# Design review: a minibinder against a bacterial PRAI domain protein

The starting design is a 78-residue minibinder set against a bacterial protein containing an N-(5'-phosphoribosyl)anthranilate isomerase (PRAI) domain.

Target sequence: MHLCDGGFLGFIRGEHDILDLMSGFQRIQLNLKFGDVEGRYDPAELVARVRENPQHQFIIQYTKDKAGLLPLLSDVPNHAVLFDESAGRGISPDSWDAPLSGHFCGYAGGMNPDNVQNNIDMIEKVANGHTTWIDMETGVRTDDHFDLDKVRRVLKIAAPYIAP

Starting binder sequence: NKNFSEEEEEIIEQLVELAEEFVEEYPDKKLKMILDLGNIRLEFEQEKGELKIDLSKSPDDSEYIDDSITLRIELFKN

Folding the sequences together gives this model.
């Protein structure tokens, strides 16, 4: 589940309709890339809301302007950080950042069956034995519809990198 | 039951079959995979050749939810 705009701000304020909507999901992604929300919430309240809802895992969409937020979450067990380097264009970057110390991290950005092998190899080099995840959206679609064959191809390529 | 449509049930069956094929080929792997199709979400977790499947259905319309198709796979465990 992805919360953005009013949904994100409603979560921060503890609004019951947002919390009820969340109850159907284990993993909640907080989309922080909208500049309008930066000055409209207190980071301490965000940390409190995440801590108060231990039944959910909260995924923080990371950007470098949010680097000050992450230390506030370092002792909160139910958070994770998503690197999304595509800038919304579905193009994989030339390099990936190392996982942030003290955080469970994942990677998104332009991954598909044709490039996922190269992307996993690059991520493995920076992960240094840390557990990560990969995340893709349009890369498993054909004509904006779910594509089972693409999912099968990705899973087969990823299989050697899945822990025993 | 979660009142899935005939088309939704077919997709679910195909995804379960795909995960079962993975377990058969890679019984020693600890697969942790999420497929979110917007209105349908499947979470697959494999341990010692056993496959656990968590299936849920989300509300069709909400202005607060970004409806997207995603695949998530956990990698690089020691």
């Amino acid at each position: 589940m992805h919360l953005c705009d009013g949904g994100f701000l409603g979560f921060i304020r503890g609004e019951h309709d947002i919390l009820d909507l969340m109850s159907g999901f284990q993993r909640i992604q907080l989309n922080l890339k909208f500049g309008d929300v930066e000055g409209r919430y207190d980071p301490a309240e965000l940390v409190a809301r995440v801590r108060e809802n231990p039944q959910h895992q909260f995924i923080i969409q990371y950007t470098k302007d949010k680097a000050g937020l992450l230390p506030l979450l370092s002792d909160v067990p139910n958070h994770a950080v998503l690197f999304d380097e595509s800038a919304g264009r579905g193009i994989s970057p030339d390099s990936w950042d190392a996982p942030l110390s003290g955080h469970f991290c994942g990677y998104a950005g332009g991954m598909n069956p044709d490039n996922v092998q190269n992307n996993i190899d690059m991520i493995e080099k920076v992960a240094n034995g840390h557990t990560t995840w990969i995340d893709m959206e349009t890369g498993v679609r054909t004509d904006d519809h779910f594509d089972l064959d693409k999912v099968r191809r990705v899973l087969k390529i990823a299989a050697p990198y899945i822990a025993p | 039951n979660k009142n899935f449509s005939e088309e939704e049930e077919e997709i679910i069956e195909q995804l379960v079959e795909l995960a079962e094929e993975f377990v058969e080929e890679y019984p020693d792997k600890k697969l942790k995979m999420i497929l979110d199709l917007g209105n349908i979400r499947l979470e697959f977790e494999q341990e010692k050749g056993e496959l656990k499947i968590d299936l849920s259905k989300s509300p069709d319309d909400s202005e607060y939810i970004d409806d997207s198709i995603t695949l998530r796979i956990e990698l690089f465990k020691n």

The binder's first helix lays I11, L15, L18 and F22 along a largely hydrophobic target surface running from F146 to I162. Its fourth strand pairs with the target's T132 to M136 through backbone hydrogen bonds, and binder F76, just beyond, sits among target I120, I123, A127 and Y161. Binder Y64 to D66 meet the target's N-terminal region.

All structures and outcomes here are computed, and none has been tested in the laboratory. Each candidate adds substitutions to the baseline, the best design so far, and is compared with it. Substitutions always refer to the binder.

## 1. S58A+S68V

This candidate is predicted to bind about as tightly as the starting design, which remains the baseline. Both substitutions replace a loop serine with a small nonpolar residue. A58 settles against target F25, which serine only grazed, and V68 adds target H2 to the existing contact with target E137. These small gains seem to count for little.

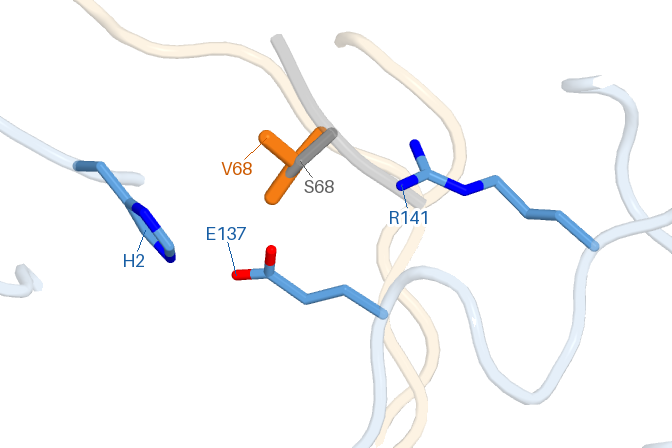
S68V beside target H2, E137 and R141, with the old side chain gray, the new one orange and target residues blue. In every panel, a dashed line is a polar contact in that particular model; the discussion ignores those that don't recur across predictions.

## 2. F22L+I73Y

By the model, this pair is far less likely to bind, and it is dropped. In the helix, F22 spans target L155, A159 and I162, whereas leucine reaches only L155 and K156. In the fourth strand, Y73 keeps its backbone bond and adds side-chain contacts with target I134 and A158. Lost aromatic coverage could be responsible, as could a bulky, hydroxyl-bearing ring in a nonpolar space.

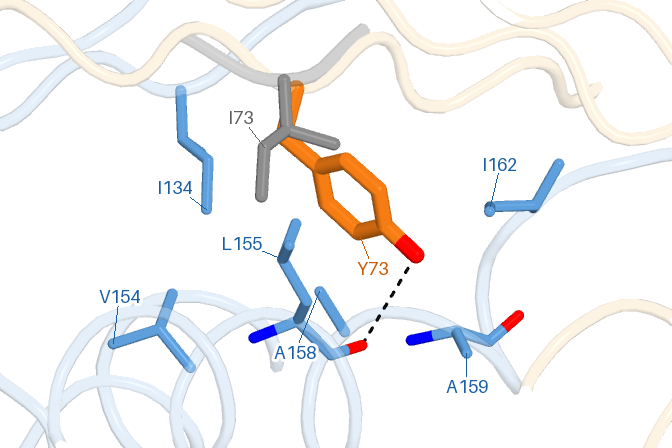
I73Y with target I134, V154, L155, A158, A159 and I162.

## 3. D36N+S58V

Predicted binding hardly moves, so the baseline stands. Position 36, in the first strand, has no lasting target contact as either residue, while V58 rests on target F25 much as alanine did. The salt bridge from binder E43 to target R27 disappears without a net penalty.

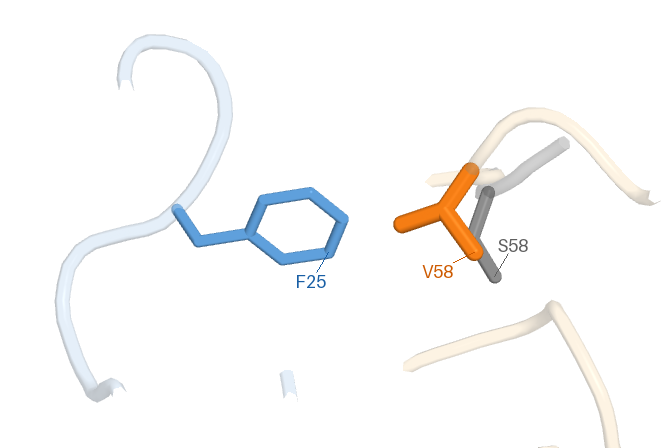
S58V next to target F25.

## 4. K30R+L75M

The model finds this candidate about as likely to bind, and it is not kept. In its loop, R30 retains the backbone bond to target A163 and adds a hydrogen bond to the backbone of target P164. M75, in the fourth strand, meets the same target I120, I134 and Y161 as leucine, suggesting that this site accepts either flexible hydrophobe.

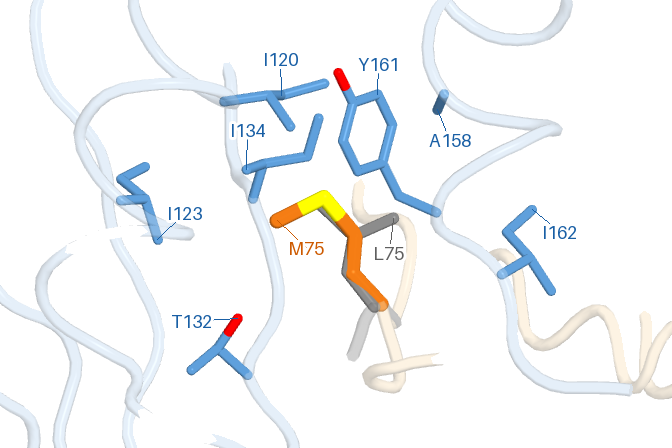
L75M among target I120, I123, T132, I134, A158, Y161 and I162.

## 5. S58Q+S62D

These loop substitutions leave predicted affinity about level, and the baseline is unchanged. Q58 lies against target F25, and D62 only brushes target L21, as serine did. Alanine, valine and glutamine at 58 all reach F25 without evident benefit, so the position looks permissive.

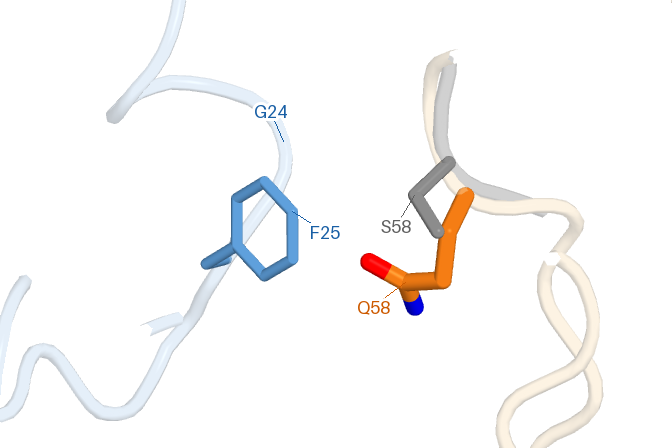
S58Q near target G24 and F25.

## 6. R72G+N78R

The candidate is predicted to bind much as the baseline does and is set aside. R72, in the fourth strand, forms a salt bridge with target D135, hydrogen-bonds to target Q29 and leans on target W133. Glycine gives all of that up. At the binder's C-terminus, R78 loses a faint contact with target G129. New hydrogen bonds from binder D36 and R41 may compensate, or the arginine's interactions may barely repay the cost of shedding water.

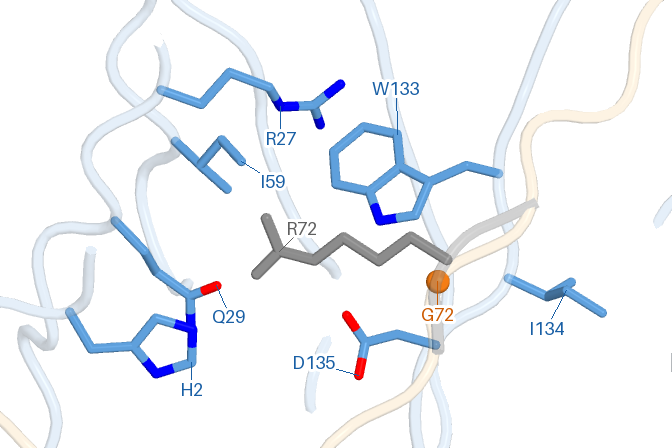
R72G with target H2, R27, Q29, I59, W133, I134 and D135.

## 7. D61N+K77Q

This candidate is predicted to bind more tightly and becomes the baseline. Near the binder's C-terminus, K77 lies against target T131 and A163. Glutamine gives up the T131 contact but hydrogen-bonds to the backbone of A163, plausibly securing the target's tail. Loop position 61 makes no steady contact before or after, although removing its charge could matter indirectly. Neither substitution is tested alone, so the credit belongs to the pair.

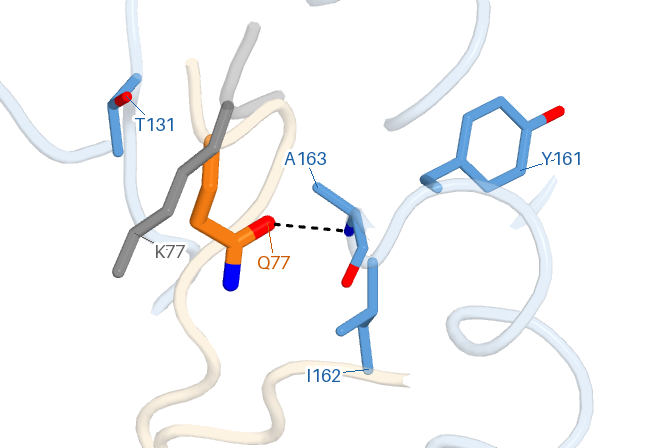
K77Q beside target T131, Y161, I162 and A163.

## 8. L15M+N78Q

Modelled binding is essentially unchanged from the new baseline, so neither substitution is carried forward. M15 covers target F146 and L148 from the helix, just as leucine does. In this baseline N78 hydrogen-bonds with target G129 and T131, and glutamine merely skims them, which suggests these terminal bonds are dispensable.

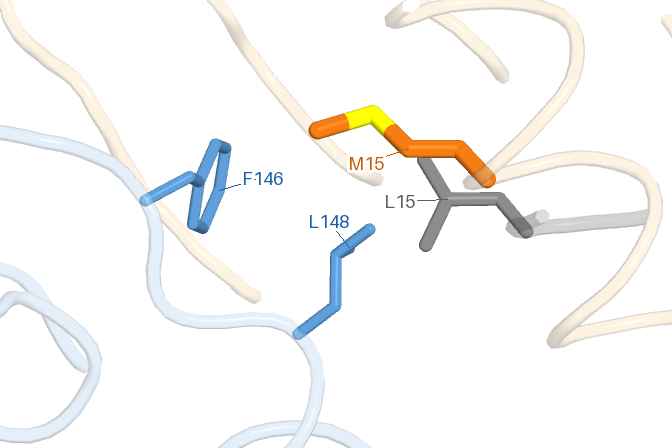
L15M against target F146 and L148.

## 9. L71R+F76V

Binding is predicted to be much weaker, and the candidate is discarded. Valine is too short to reach the pocket that F76 fills between target I120, I123, E124, A127, T132 and Y161, and rests on target T131 and A163 instead. R71 keeps its strand pairing but loses side-chain contact with target M136, V140 and V154, bringing a charge to a hydrophobic patch. Either change could be costly.

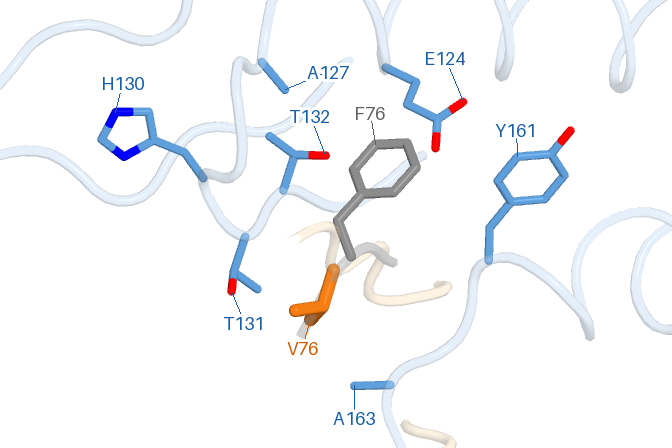
F76V with target E124, A127, H130, T131, T132, Y161 and A163.

## 10. F22N+F76Y

The model rates this candidate far less likely to bind, and the baseline holds. Small, polar N22 scarcely reaches target L155 and leaves target A159 and I162. Y76 differs from phenylalanine by just a hydroxyl, yet it too vacates the pocket for target T131 and A163. The pocket may need a side chain that is both large and wholly nonpolar, though the change at 22 obscures how much of the loss arises here.

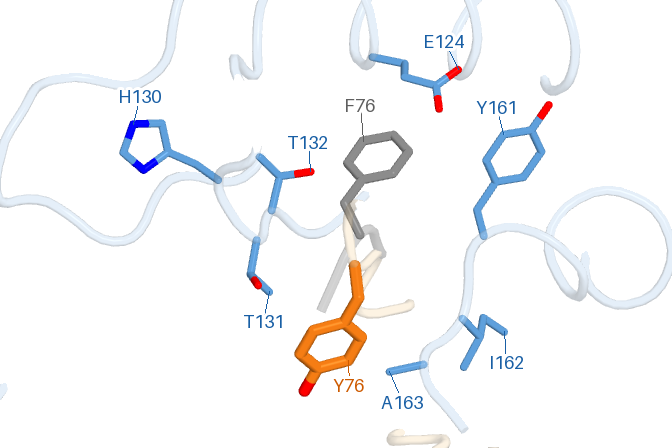
F76Y with target E124, H130, T131, T132, Y161, I162 and A163.

## 11. E21H+L31Y

Predicted affinity falls sharply, and the pair is not adopted. Histidine removes the salt bridge that helix residue E21 makes with target R152 in this baseline. In the loop before the first strand, Y31 presses on target I162, which leucine only brushes. Binder Q77 also loses target A163, and binder F76 loses target I120. The larger ring may disturb the target's tail, but that cannot be separated from the lost charge pair.

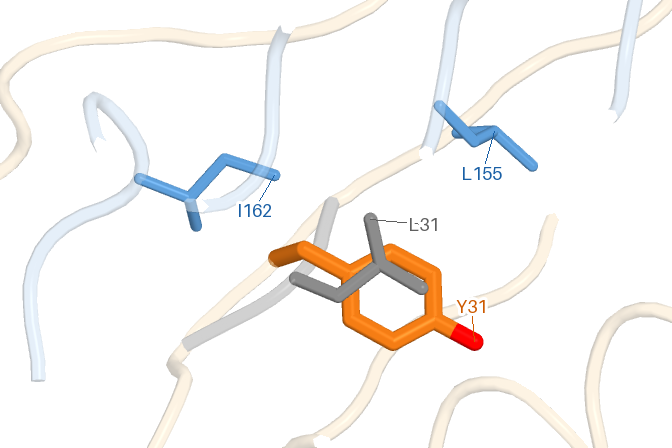
L31Y near target L155 and I162.

## 12. K29W+I69Q

This pair is predicted to bind far more weakly and is left behind. Loop residue K29 hydrogen-bonds to the backbone of target A159 and I162, at the end of a helix where a positive charge is generally welcome. Tryptophan lies on target A159 and P160 without those bonds. Q69, in the loop before the fourth strand, stays on target F146 and gains a bond to its backbone, while the binder's helix loses contacts with F146 and L148. The missing lysine is a plausible cause, though a polar residue at 69 may contribute.

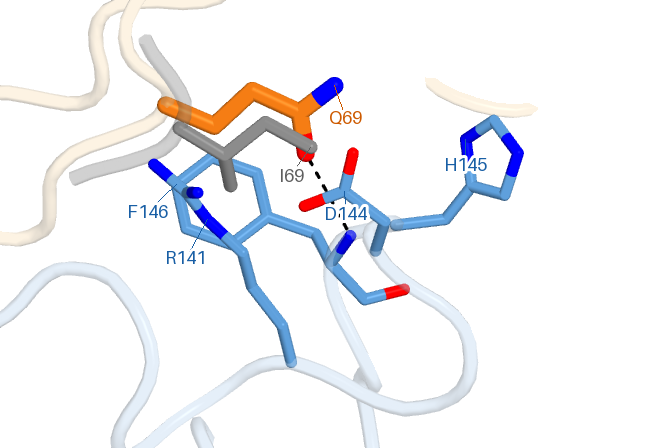
I69Q beside target R141, D144, H145 and F146.

## 13. M33A+I69V

The likelihood of binding stays about the same in the model, and so does the baseline. Alanine removes the first strand's contact with target L155, but binder L18 now reaches that residue and may make up for it. V69 preserves both the contact with target F146 and the backbone bond to target R141, so a smaller hydrophobe appears sufficient.

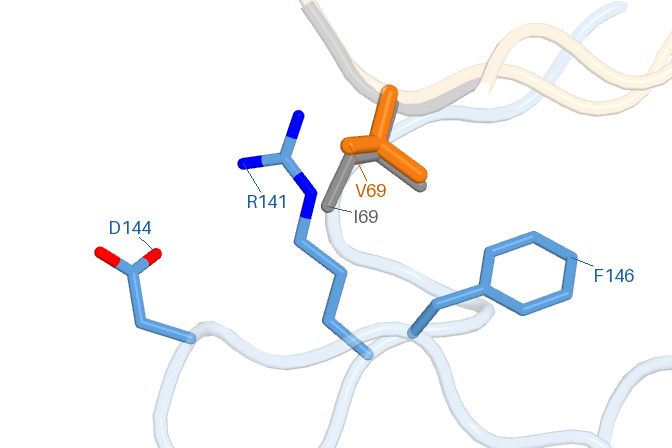
I69V beside target R141, D144 and F146.

## 14. F22M+E43D

By the model this candidate is less likely to bind, so it is not retained. Methionine keeps target L155 but misses target A159 and I162. In the second strand, the shorter D43 loses what is only a marginal contact with target R27 in this baseline. Leucine, asparagine and methionine at 22 all give up the same two contacts in candidates with weaker predictions, which points to a need for the broad ring, although each comes with a second substitution.

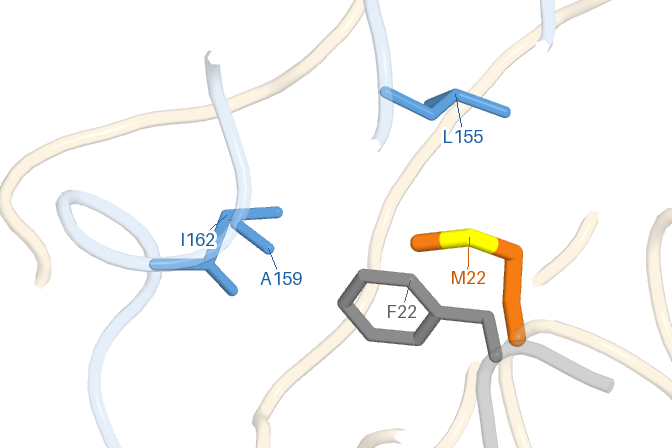
F22M with target L155, A159 and I162.

## 15. R41A+T70I

Tighter binding is predicted, and this pair joins D61N+K77Q in the baseline. R41, in the second strand, hovers near target M1 and R27. Alanine removes a positive charge from beside that arginine and fits against target F25. In the fourth strand, I70 trades threonine's contact with target E137 for H2 and D135, and binder D36 gains a hydrogen bond to the backbone of target M1. Less repulsion and a closer fit at the target's N-terminus could explain the gain, but the share of each substitution is unknown.

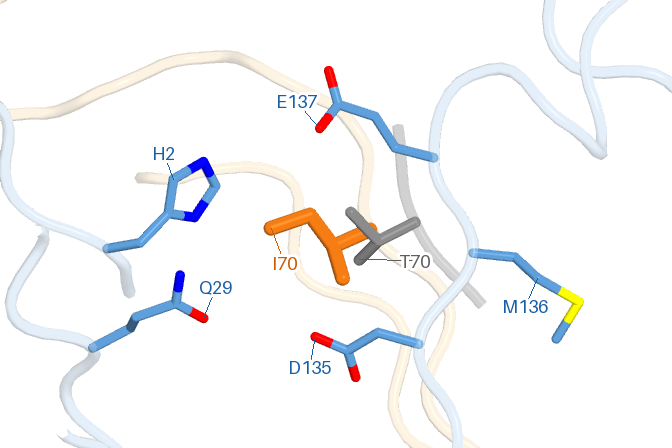
T70I among target H2, Q29, D135, M136 and E137.

## 16. S56G+S58A

The model sees little difference in binding, and the baseline is kept. Glycine removes the hydrogen bond from S56, in the third strand, to the backbone of target G24, along with most of its contact with target F25. A58 touches target L21 and F25 as serine now does. Neither hydroxyl seems essential here.

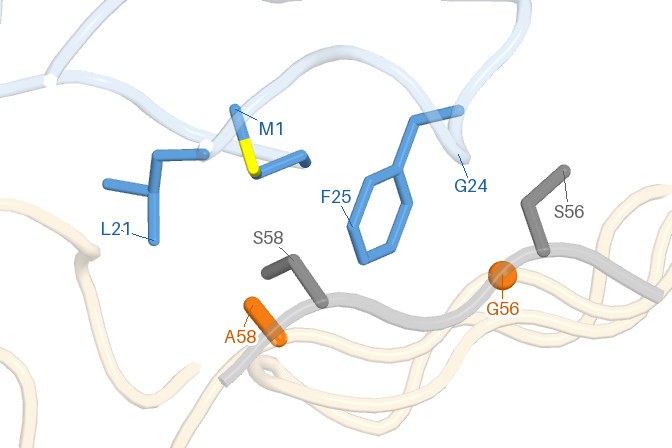
S56G+S58A near target M1, L21, G24 and F25.

## 17. E24K+I40V

Predicted affinity is comparable to the baseline's, and neither change is taken up. Helix position 24 has no steady target contact with either charge, and position 40, in the second strand, only skirts target F25 with either side chain. Both lie outside the main contact area, which fits the outcome.

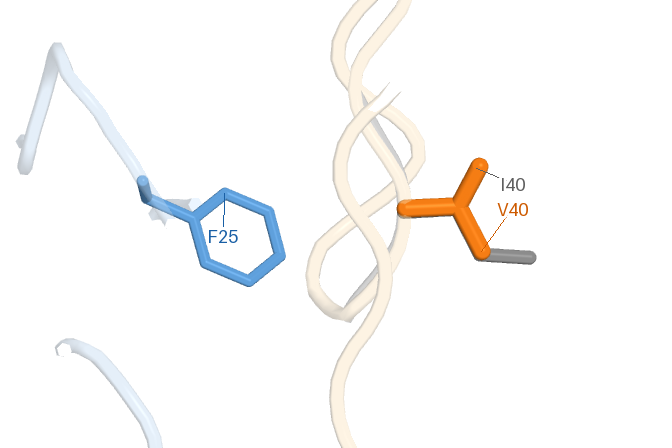
I40V near target F25.

## 18. E43F+S56G

This candidate is predicted to bind more weakly and is not kept. In this baseline E43 lies against target Q26 and forms a salt bridge with target R27, whereas phenylalanine only glances off R27. G56 loses its target contacts, and binder D36 loses its hold on target M1. Since S56G is tolerated in candidate 16, E43F is the likelier cause. The bridge vanishes harmlessly in candidates 3 and 6, however, so the bulky ring or the combined losses may matter more.

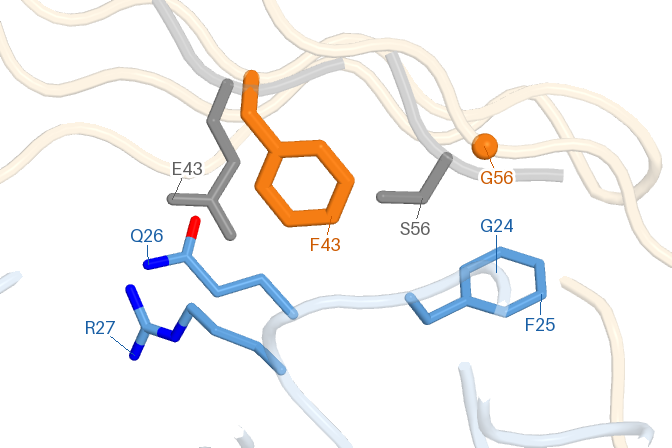
E43F+S56G with target G24, F25, Q26 and R27.

## What this target wants

The best design is candidate 15, carrying R41A+D61N+T70I+K77Q. It is predicted to bind far more tightly than the starting design, and the model is confident in its interface.

Final binder sequence: NKNFSEEEEEIIEQLVELAEEFVEEYPDKKLKMILDLGNIALEFEQEKGELKIDLSKSPDNSEYIDDSIILRIELFQN

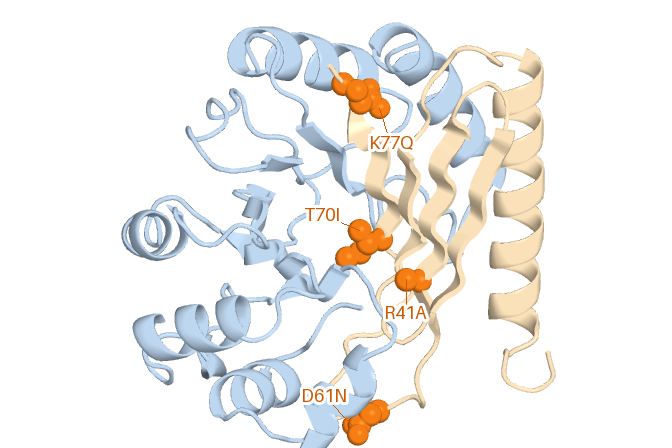
The whole final complex, with the target pale blue, the binder pale orange and side chains that differ from the start as orange spheres.

The predictions favor a binder strand paired with target T132 to M136 and flanked by nonpolar side chains. They favor phenylalanine at binder 76, in the pocket by target I120 and Y161, and at binder 22, across target L155, A159 and I162. Binder L71 and I73 are best left aliphatic, while leucine or methionine serves at 15 and 75, and isoleucine or valine at 69.

Around this core, the model prefers binder K29 and Q77 bonding to the backbone of the target's tail, and glutamates at binder 21 and 43 facing target R152 and R27. It also favors small, uncharged A41 together with hydrophobic I70, and neutral N61 together with Q77. Binder positions 24, 33, 58 and 78 appear tolerant, and extra contacts at 58 bring no predicted gain.

The changes to avoid, on these predictions, are replacing either phenylalanine, even with tyrosine at 76, putting a charge at binder 71, and introducing large rings at binder 29, 31, 43 or 73. Because every candidate combines substitutions, each of these preferences is an inference from paired changes.